The binder covers a largely helical surface of its target, a bacterial four helix bundle protein, where leucines, isoleucines and glycines lie among charged side chains. The binder itself is a 64-residue miniprotein with two helices joined by a loop.

Target sequence: MMDQAPGISRTLSRQLLRSGTSIGANVEEGQASQSRADFVAKYSIACKEARETHYWLRLLSASEIVPTEKLKDLLDEADQLVAILISIVKKCRANNRKGDTKLEA

Starting binder: PTEEERKADEQLEKTIEEAKKLKKLMLKFLKDVDSDDLFDEVAEQNRIYYRNLEIWVMYVEAVS

In silico complex, binder last:
Amino acid sequence: MMDQAPGISRTLSRQLLRSGTSIGANVEEGQASQSRADFVAKYSIACKEARETHYWLRLLSASEIVPTEKLKDLLDEADQLVAILISIVKKCRANNRKGDTKLEA
Amino acid sequence: PTEEERKADEQLEKTIEEAKKLKKLMLKFLKDVDSDDLFDEVAEQNRIYYRNLEIWVMYVEAVS
Repeated sequence: MMDQAPGISRTLSRQLLRSGTSIGANVEEGQASQSRADFVAKYSIACKEARETHYWLRLLSASEIVPTEKLKDLLDEADQLVAILISIVKKCRANNRKGDTKLEA
Repeated sequence: PTEEERKADEQLEKTIEEAKKLKKLMLKFLKDVDSDDLFDEVAEQNRIYYRNLEIWVMYVEAVS
């Protein structure tokens, strides 16, 4: 028999650990600026994970596992963080694509 | 409210606070994506935020 929350909670914990580990490993190397392409790849993964985490938070709210009023502020912040991360990645990707096009020239 | 519910509420507030800090840093970084200092600050705050989110989820699981 499955618990009400364990699948959702474990998925969220795994995604947080993976996203944090990816960023932490990059910082521990101390050389995030050594490769712009690697930076964009790491942040693209973090963005995908942040979108998934936000979706799971919305499910927690809809399921009433956590009272919606308690989650409202966190959901609002998380939604804004996802939007900002997307903008950062798009800006960084545009710079990388511009460089790739220059190489062909 | 139970002690476990108090811990979850306190952790939620801490997580929201860390999200707001991350948001401020990410907005600064978006305006200056070449800044190594802002990149490092965003990366560190991002880890703090997700760690706090995970801790909060664990408290929610323990309470439910």

All structures and changes in binding described here are computed predictions, not experimental observations. Each step mutates the parent sequence, meaning the best design so far, and is compared with it.

## Step 1: Y50S and E54A

Q: What do Y50S and E54A, both in binder helix 2, do?

A: The design ranks higher and becomes the parent sequence. Binder Tyr50 only grazes the target, whereas Ser50 hydrogen-bonds to the backbone of target Gly20 and Gly24. Ala54 gives up the glutamate's packing against target Leu16. Small side chains may fit this glycine-bearing surface better, though neither mutation is tested alone.

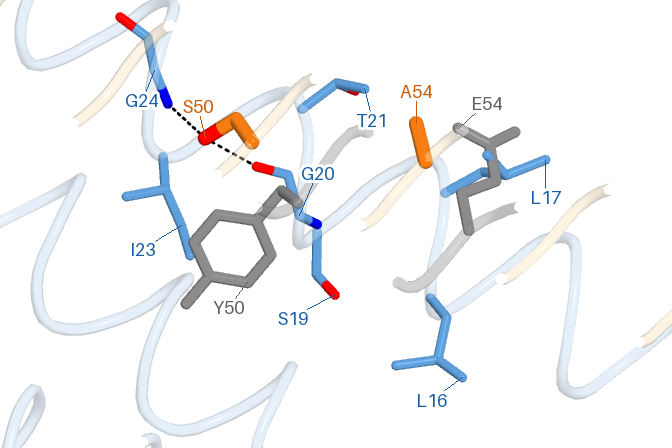
Y50S and E54A near target Leu16, Gly20 and Gly24, with old side chains gray, new ones orange and target residues blue. Only one of the repeated predictions is pictured each time, with dashes for its possible hydrogen bonds; the description keeps to bonds found in a majority of the models.

## Step 2: M26W and F39N

Q: How does the binder fare with M26W in helix 1 and F39N in helix 2?

A: It ranks far lower. In the parent sequence, Met26 rests on target Ile84, Leu85 and Ile88, and binder Phe39 meets target Gly30, Gln31, Phe39 and Tyr43. The variant cannot be placed reliably, so crowding by tryptophan is only a guess.

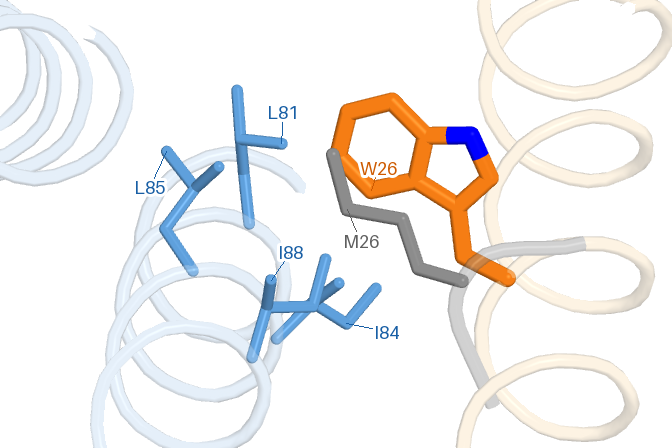
M26W beside target Leu81, Ile84, Leu85 and Ile88.

## Step 3: E5L and L22F

Q: What follows from E5L and L22F in helix 1?

A: The pair ranks lower. Binder position 5 has no stable partner before or after, and Phe22 lies against target Leu81 just as leucine does. Elsewhere, binder Ala43 loses target Gln31, but the contacts offer no clear explanation.

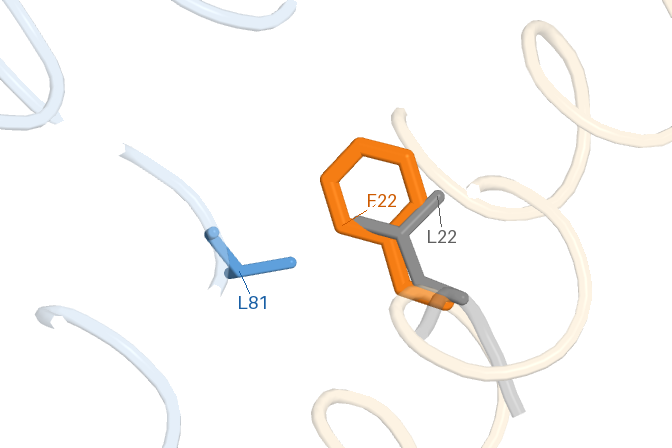
L22F next to target Leu81.

## Step 4: K31R and V57A

Q: Where do K31R in helix 1 and V57A in helix 2 leave the design?

A: It ranks about the same, so the parent sequence stays. Either residue at binder position 31 merely brushes target Lys91. Ala57 keeps target Leu16 and trades Ser13 for Leu17, apparently an even exchange.

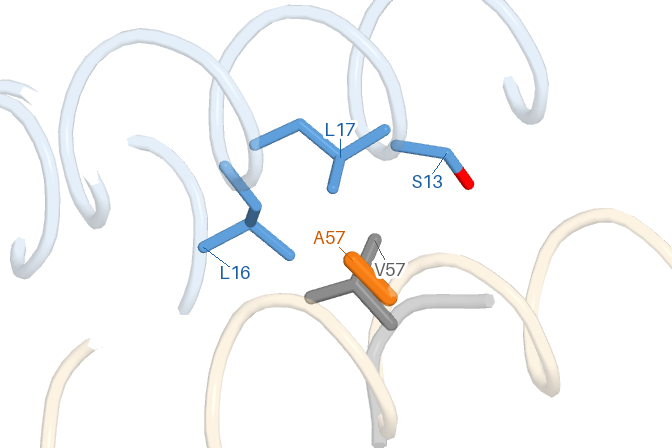
V57A with target Ser13, Leu16 and Leu17.

## Step 5: F39K and V57K

Q: What happens when F39K and V57K put lysines into helix 2?

A: The ranking hardly moves, and neither is kept. Binder Lys39 still meets target Gln31 and Phe39, though no longer Gly30 or Tyr43. Lys57 lies along target Leu16 and Leu17 and hydrogen-bonds to the Leu16 backbone. Lysine's long hydrocarbon stem may stand in for the nonpolar side chains.

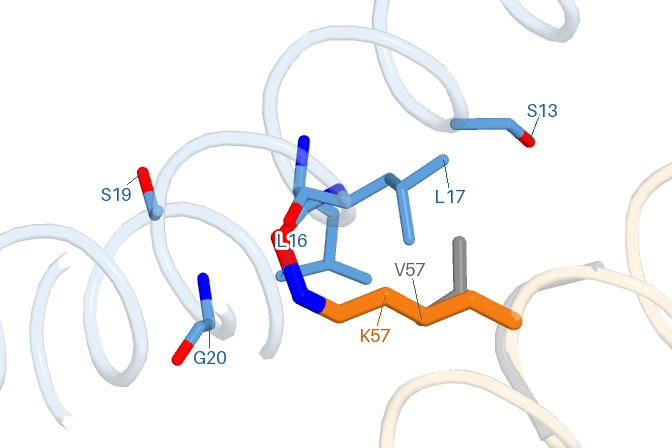
V57K among target Ser13, Leu16, Leu17 and Gly20.

## Step 6: K23V and M26K

Q: What is the effect of K23V and M26K in helix 1?

A: This variant ranks lower. Binder Lys23 makes a salt bridge to target Glu77 and a hydrogen bond to Gln80; valine packs nearby but can form neither. Lys26 keeps methionine's neighbours, target Ile84, Leu85 and Ile88, while bringing a charge among them. Either change could be costly.

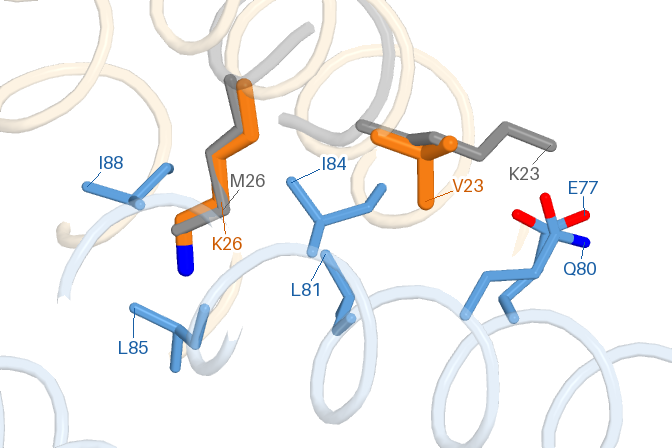
K23V and M26K facing target Glu77, Gln80, Ile84, Leu85 and Ile88.

## Step 7: D34R and A43M

Q: How do D34R in the loop and A43M in helix 2 compare with the parent sequence?

A: They rank lower. Binder Asp34 pairs with target Arg36, and reversing its charge removes that salt bridge. Met43 reaches beyond target Gln31 to Val27 and Glu28, while other helix 2 contacts disappear, including binder Ser50's bond to target Gly24. The lost charge pair or the added bulk may be responsible.

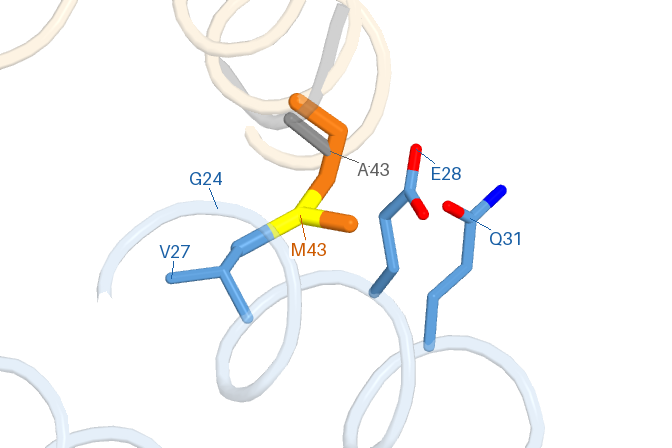
A43M near target Val27, Glu28 and Gln31.

## Step 8: D9E and K31N

Q: What comes of D9E and K31N in helix 1?

A: The rank is essentially unchanged, and the parent sequence stands. Glu9 preserves aspartate's packing and salt bridge with target Lys70, suggesting that either acid serves. Asn31 gives up only a faint touch on target Lys91.

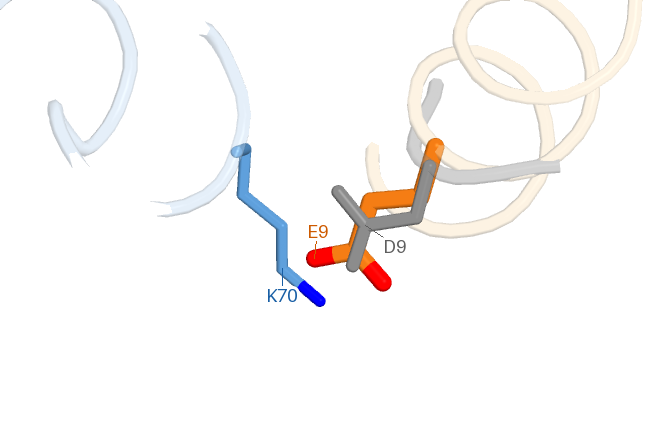
D9E beside target Lys70.

## Step 9: F39E and L53S

Q: How does helix 2 respond to F39E and L53S?

A: The design ranks far lower. In the parent sequence, binder Phe39 sits against a patch including target Phe39 and Tyr43, while Leu53 skims target Gly20, Thr53 and Leu74. No dependable bound arrangement emerges for the variant. Glutamate may suit the aromatic patch less than lysine does, but the serine could also matter.

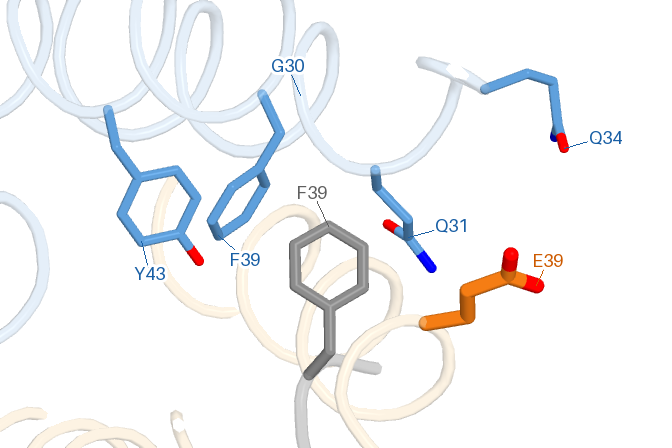
F39E, with the variant laid onto the earlier design's pose, near target Gln31, Phe39 and Tyr43.

## Step 10: L30V and V42E

Q: What about L30V in helix 1 with V42E in helix 2?

A: Together they rank far lower. Binder Leu30 nestles against target Ser87, Ile88 and Lys91, and Val42 lightly touches target Tyr43. The variant's placement is uncertain, so its contacts cannot explain the drop. Shorter reach at position 30 and a partly buried charge at 42 are both possibilities.

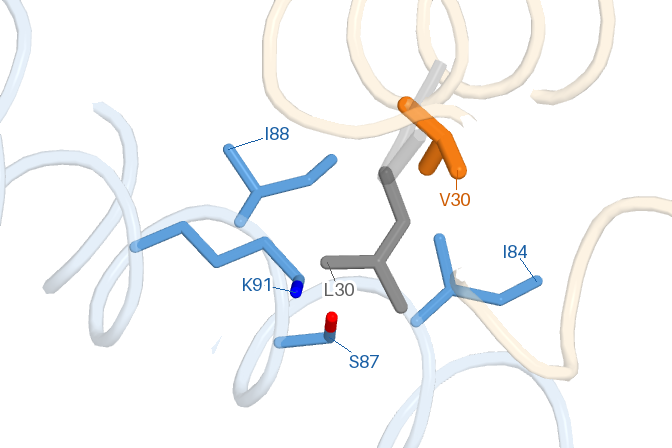
L30V with target Ile84, Ser87, Ile88 and Lys91.

## Step 11: D40S and N46G

Q: Where does the binder land with D40S and N46G in helix 2?

A: It ranks higher, and both mutations are carried forward. Ser40 hydrogen-bonds to target Gln31, as aspartate does. Gly46 drops asparagine's packing on target Val27 and just grazes Gly24. Helix 1 contacts shift too: binder Phe29 gains target Tyr43, and Met26 exchanges target Ile84 and Ile88 for Leu81. Less bulk may let the helices settle more comfortably.

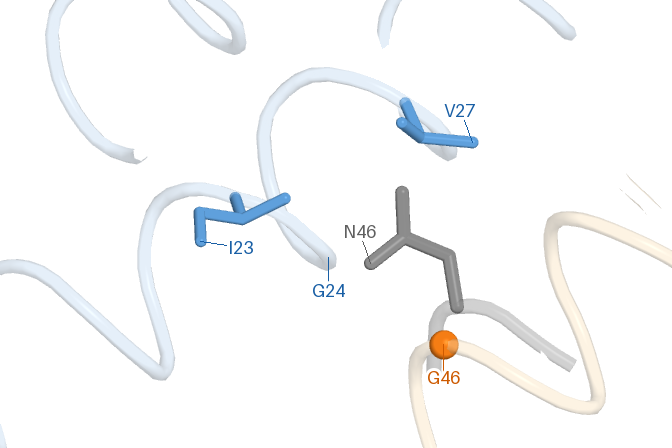
N46G opposite target Ile23, Gly24 and Val27.

## Step 12: L30N and A43V

Q: What results from L30N in helix 1 and A43V in helix 2?

A: The variant ranks far lower. Asn30 keeps leucine's contacts with target Ile88 and Lys91 and hydrogen-bonds to Ser87. Val43 presses on target Val27, Glu28 and Gln31, which alanine only skims. Meanwhile, binder Phe29 loses target Phe39 and Tyr43. The new contacts may not repay burying a polar amide or disturbing that aromatic cluster.

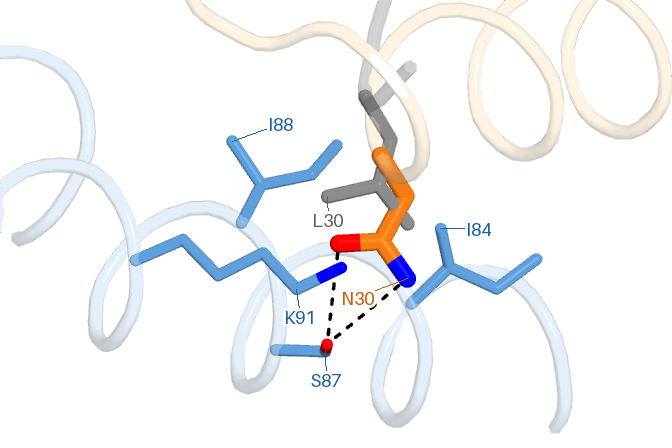
L30N against target Ser87, Ile88 and Lys91.

## Step 13: I16M and L53Y

Q: How do I16M in helix 1 and L53Y in helix 2 turn out?

A: They rank far lower. Met16 adds target Glu77 to isoleucine's partners, Asp73 and Leu74. Tyr53 keeps target Gly20, adds Leu16 and Thr53, and bonds to the Leu16 backbone. However, binder Ala19 and Lys20 lose target Glu77, and Met26 loses target Leu81. The new side chains may gain their contacts at the expense of the overall fit.

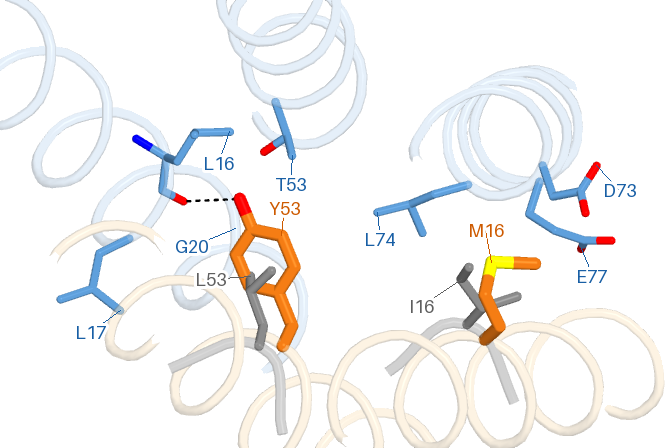
L53Y and I16M with target Leu16, Gly20, Thr53, Asp73, Leu74 and Glu77.

## Step 14: I16T and K20R

Q: What do I16T and K20R, a turn apart in helix 1, do?

A: This pair ranks higher and enters the parent sequence. Thr16 keeps target Asp73 but releases Leu74. Arg20 retains lysine's packing against target Glu77 and adds a salt bridge to it. That charge pair is a plausible reason, although threonine's share cannot be separated.

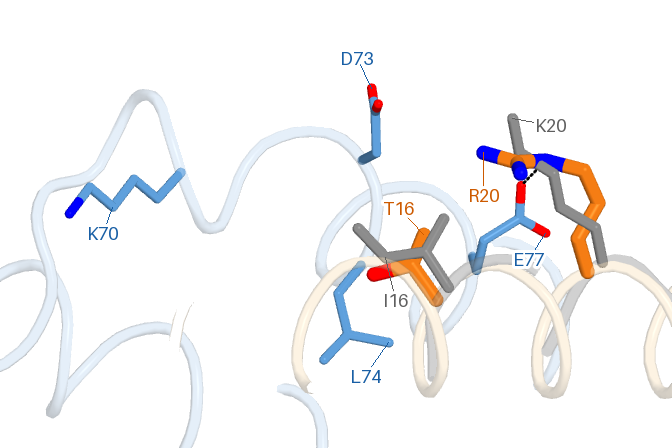
I16T and K20R beside target Asp73, Leu74 and Glu77.

## Step 15: K31A and W56F

Q: How does the design fare with K31A in helix 1 and W56F in helix 2?

A: It ranks lower. Binder position 31 scarcely reaches target Lys91 either way. Trp56 spans target Leu16, Leu57, Val66, Leu71 and Leu74, while phenylalanine retains only Leu71. The smaller ring probably underfills this hydrophobic pocket.

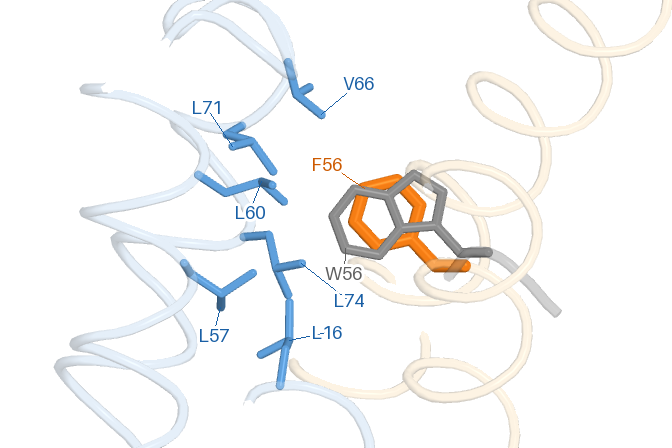
W56F amid target Leu16, Leu57, Val66, Leu71 and Leu74.

## Step 16: R47Q and W56F

Q: What if W56F is paired with R47Q, also in helix 2?

A: Again the design ranks lower. Gln47 replaces arginine's salt bridge to target Glu28 with a hydrogen bond and packing, and Phe56 once more keeps only target Leu71. The repeated result casts suspicion on W56F, though it is never tested alone.

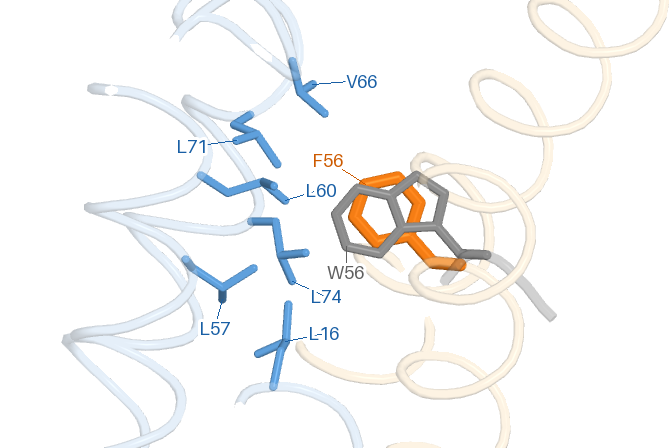
W56F with target Leu57, Leu60, Val66 and Leu71.

## Step 17: S50D and S64N

Q: What happens with S50D in helix 2 and S64N at the binder's C-terminus?

A: The result ranks lower. Binder Ser50 now rests on target Thr21; Asp50 keeps that contact, packs against Gly24 and bonds to the backbone of target Gly24 and Ala25. Asn64 loses serine's hydrogen bond to target Ser9. That loss, or the cost of shielding a carboxylate from water, may outweigh the new bonds.

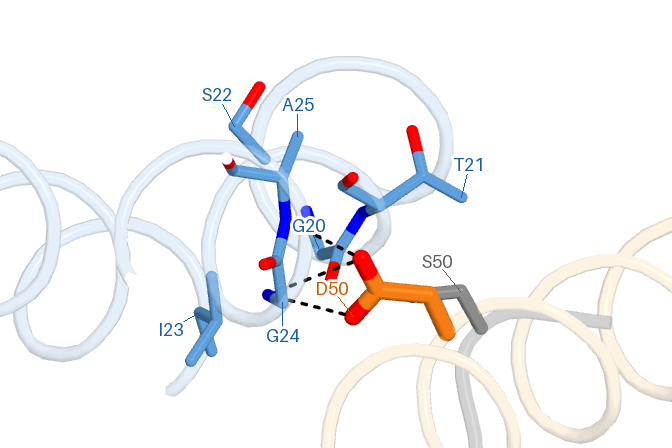
S50D near target Gly20, Thr21, Gly24 and Ala25.

## The resulting design

The best design comes from step 14. It carries I16T, K20R, D40S, N46G, Y50S and E54A, ranks far higher than the starting binder, and has a confidently predicted interface.

Final binder: PTEEERKADEQLEKTTEEARKLKKLMLKFLKDVDSDDLFSEVAEQGRIYSRNLAIWVMYVEAVS

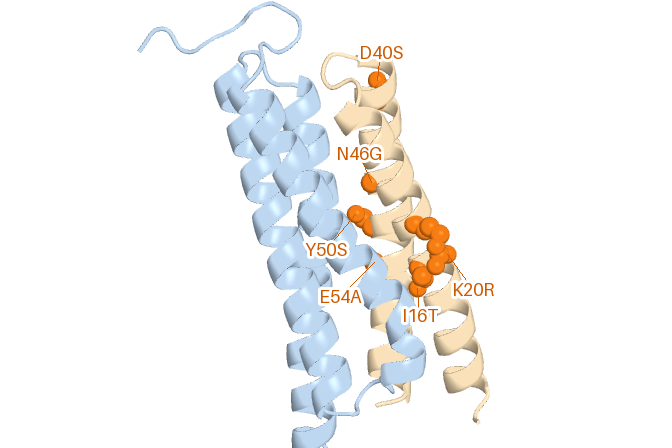
The whole final complex, with the target pale blue, the binder pale orange and side chains that differ from the start as orange spheres.

## What this target wants

Because the mutations come in pairs, preferences at single positions are inferences. The predictions favor hydrophobic anchors at both ends of the interface: binder Trp56 in the pocket around target Val66 and Leu71, and binder Phe29 and Leu30 around target Ile88. Between them, binder Leu22 and Met26 cover target Leu81 and Leu85.

They also favor complementary charges: an acid at binder position 9 for target Lys70, Arg20 and Lys23 for target Glu77, and Arg47 for target Glu28. Facing the target helix that bears Gly20 and Gly24, small residues at binder positions 43, 46, 50 and 54 accompany the best predicted binding. Binder positions 31 and 57 appear tolerant, and 39 seems to accept lysine as well as phenylalanine.

In the binder, the predictions argue against shrinking Trp56, replacing Leu30 with valine or asparagine, enlarging Ala43, placing lysine or tryptophan at 26, swapping Leu53 for serine or tyrosine, and putting aspartate at 50. Extra contacts at one position are no guarantee of stronger predicted binding, so weigh them against what the rest of the interface loses.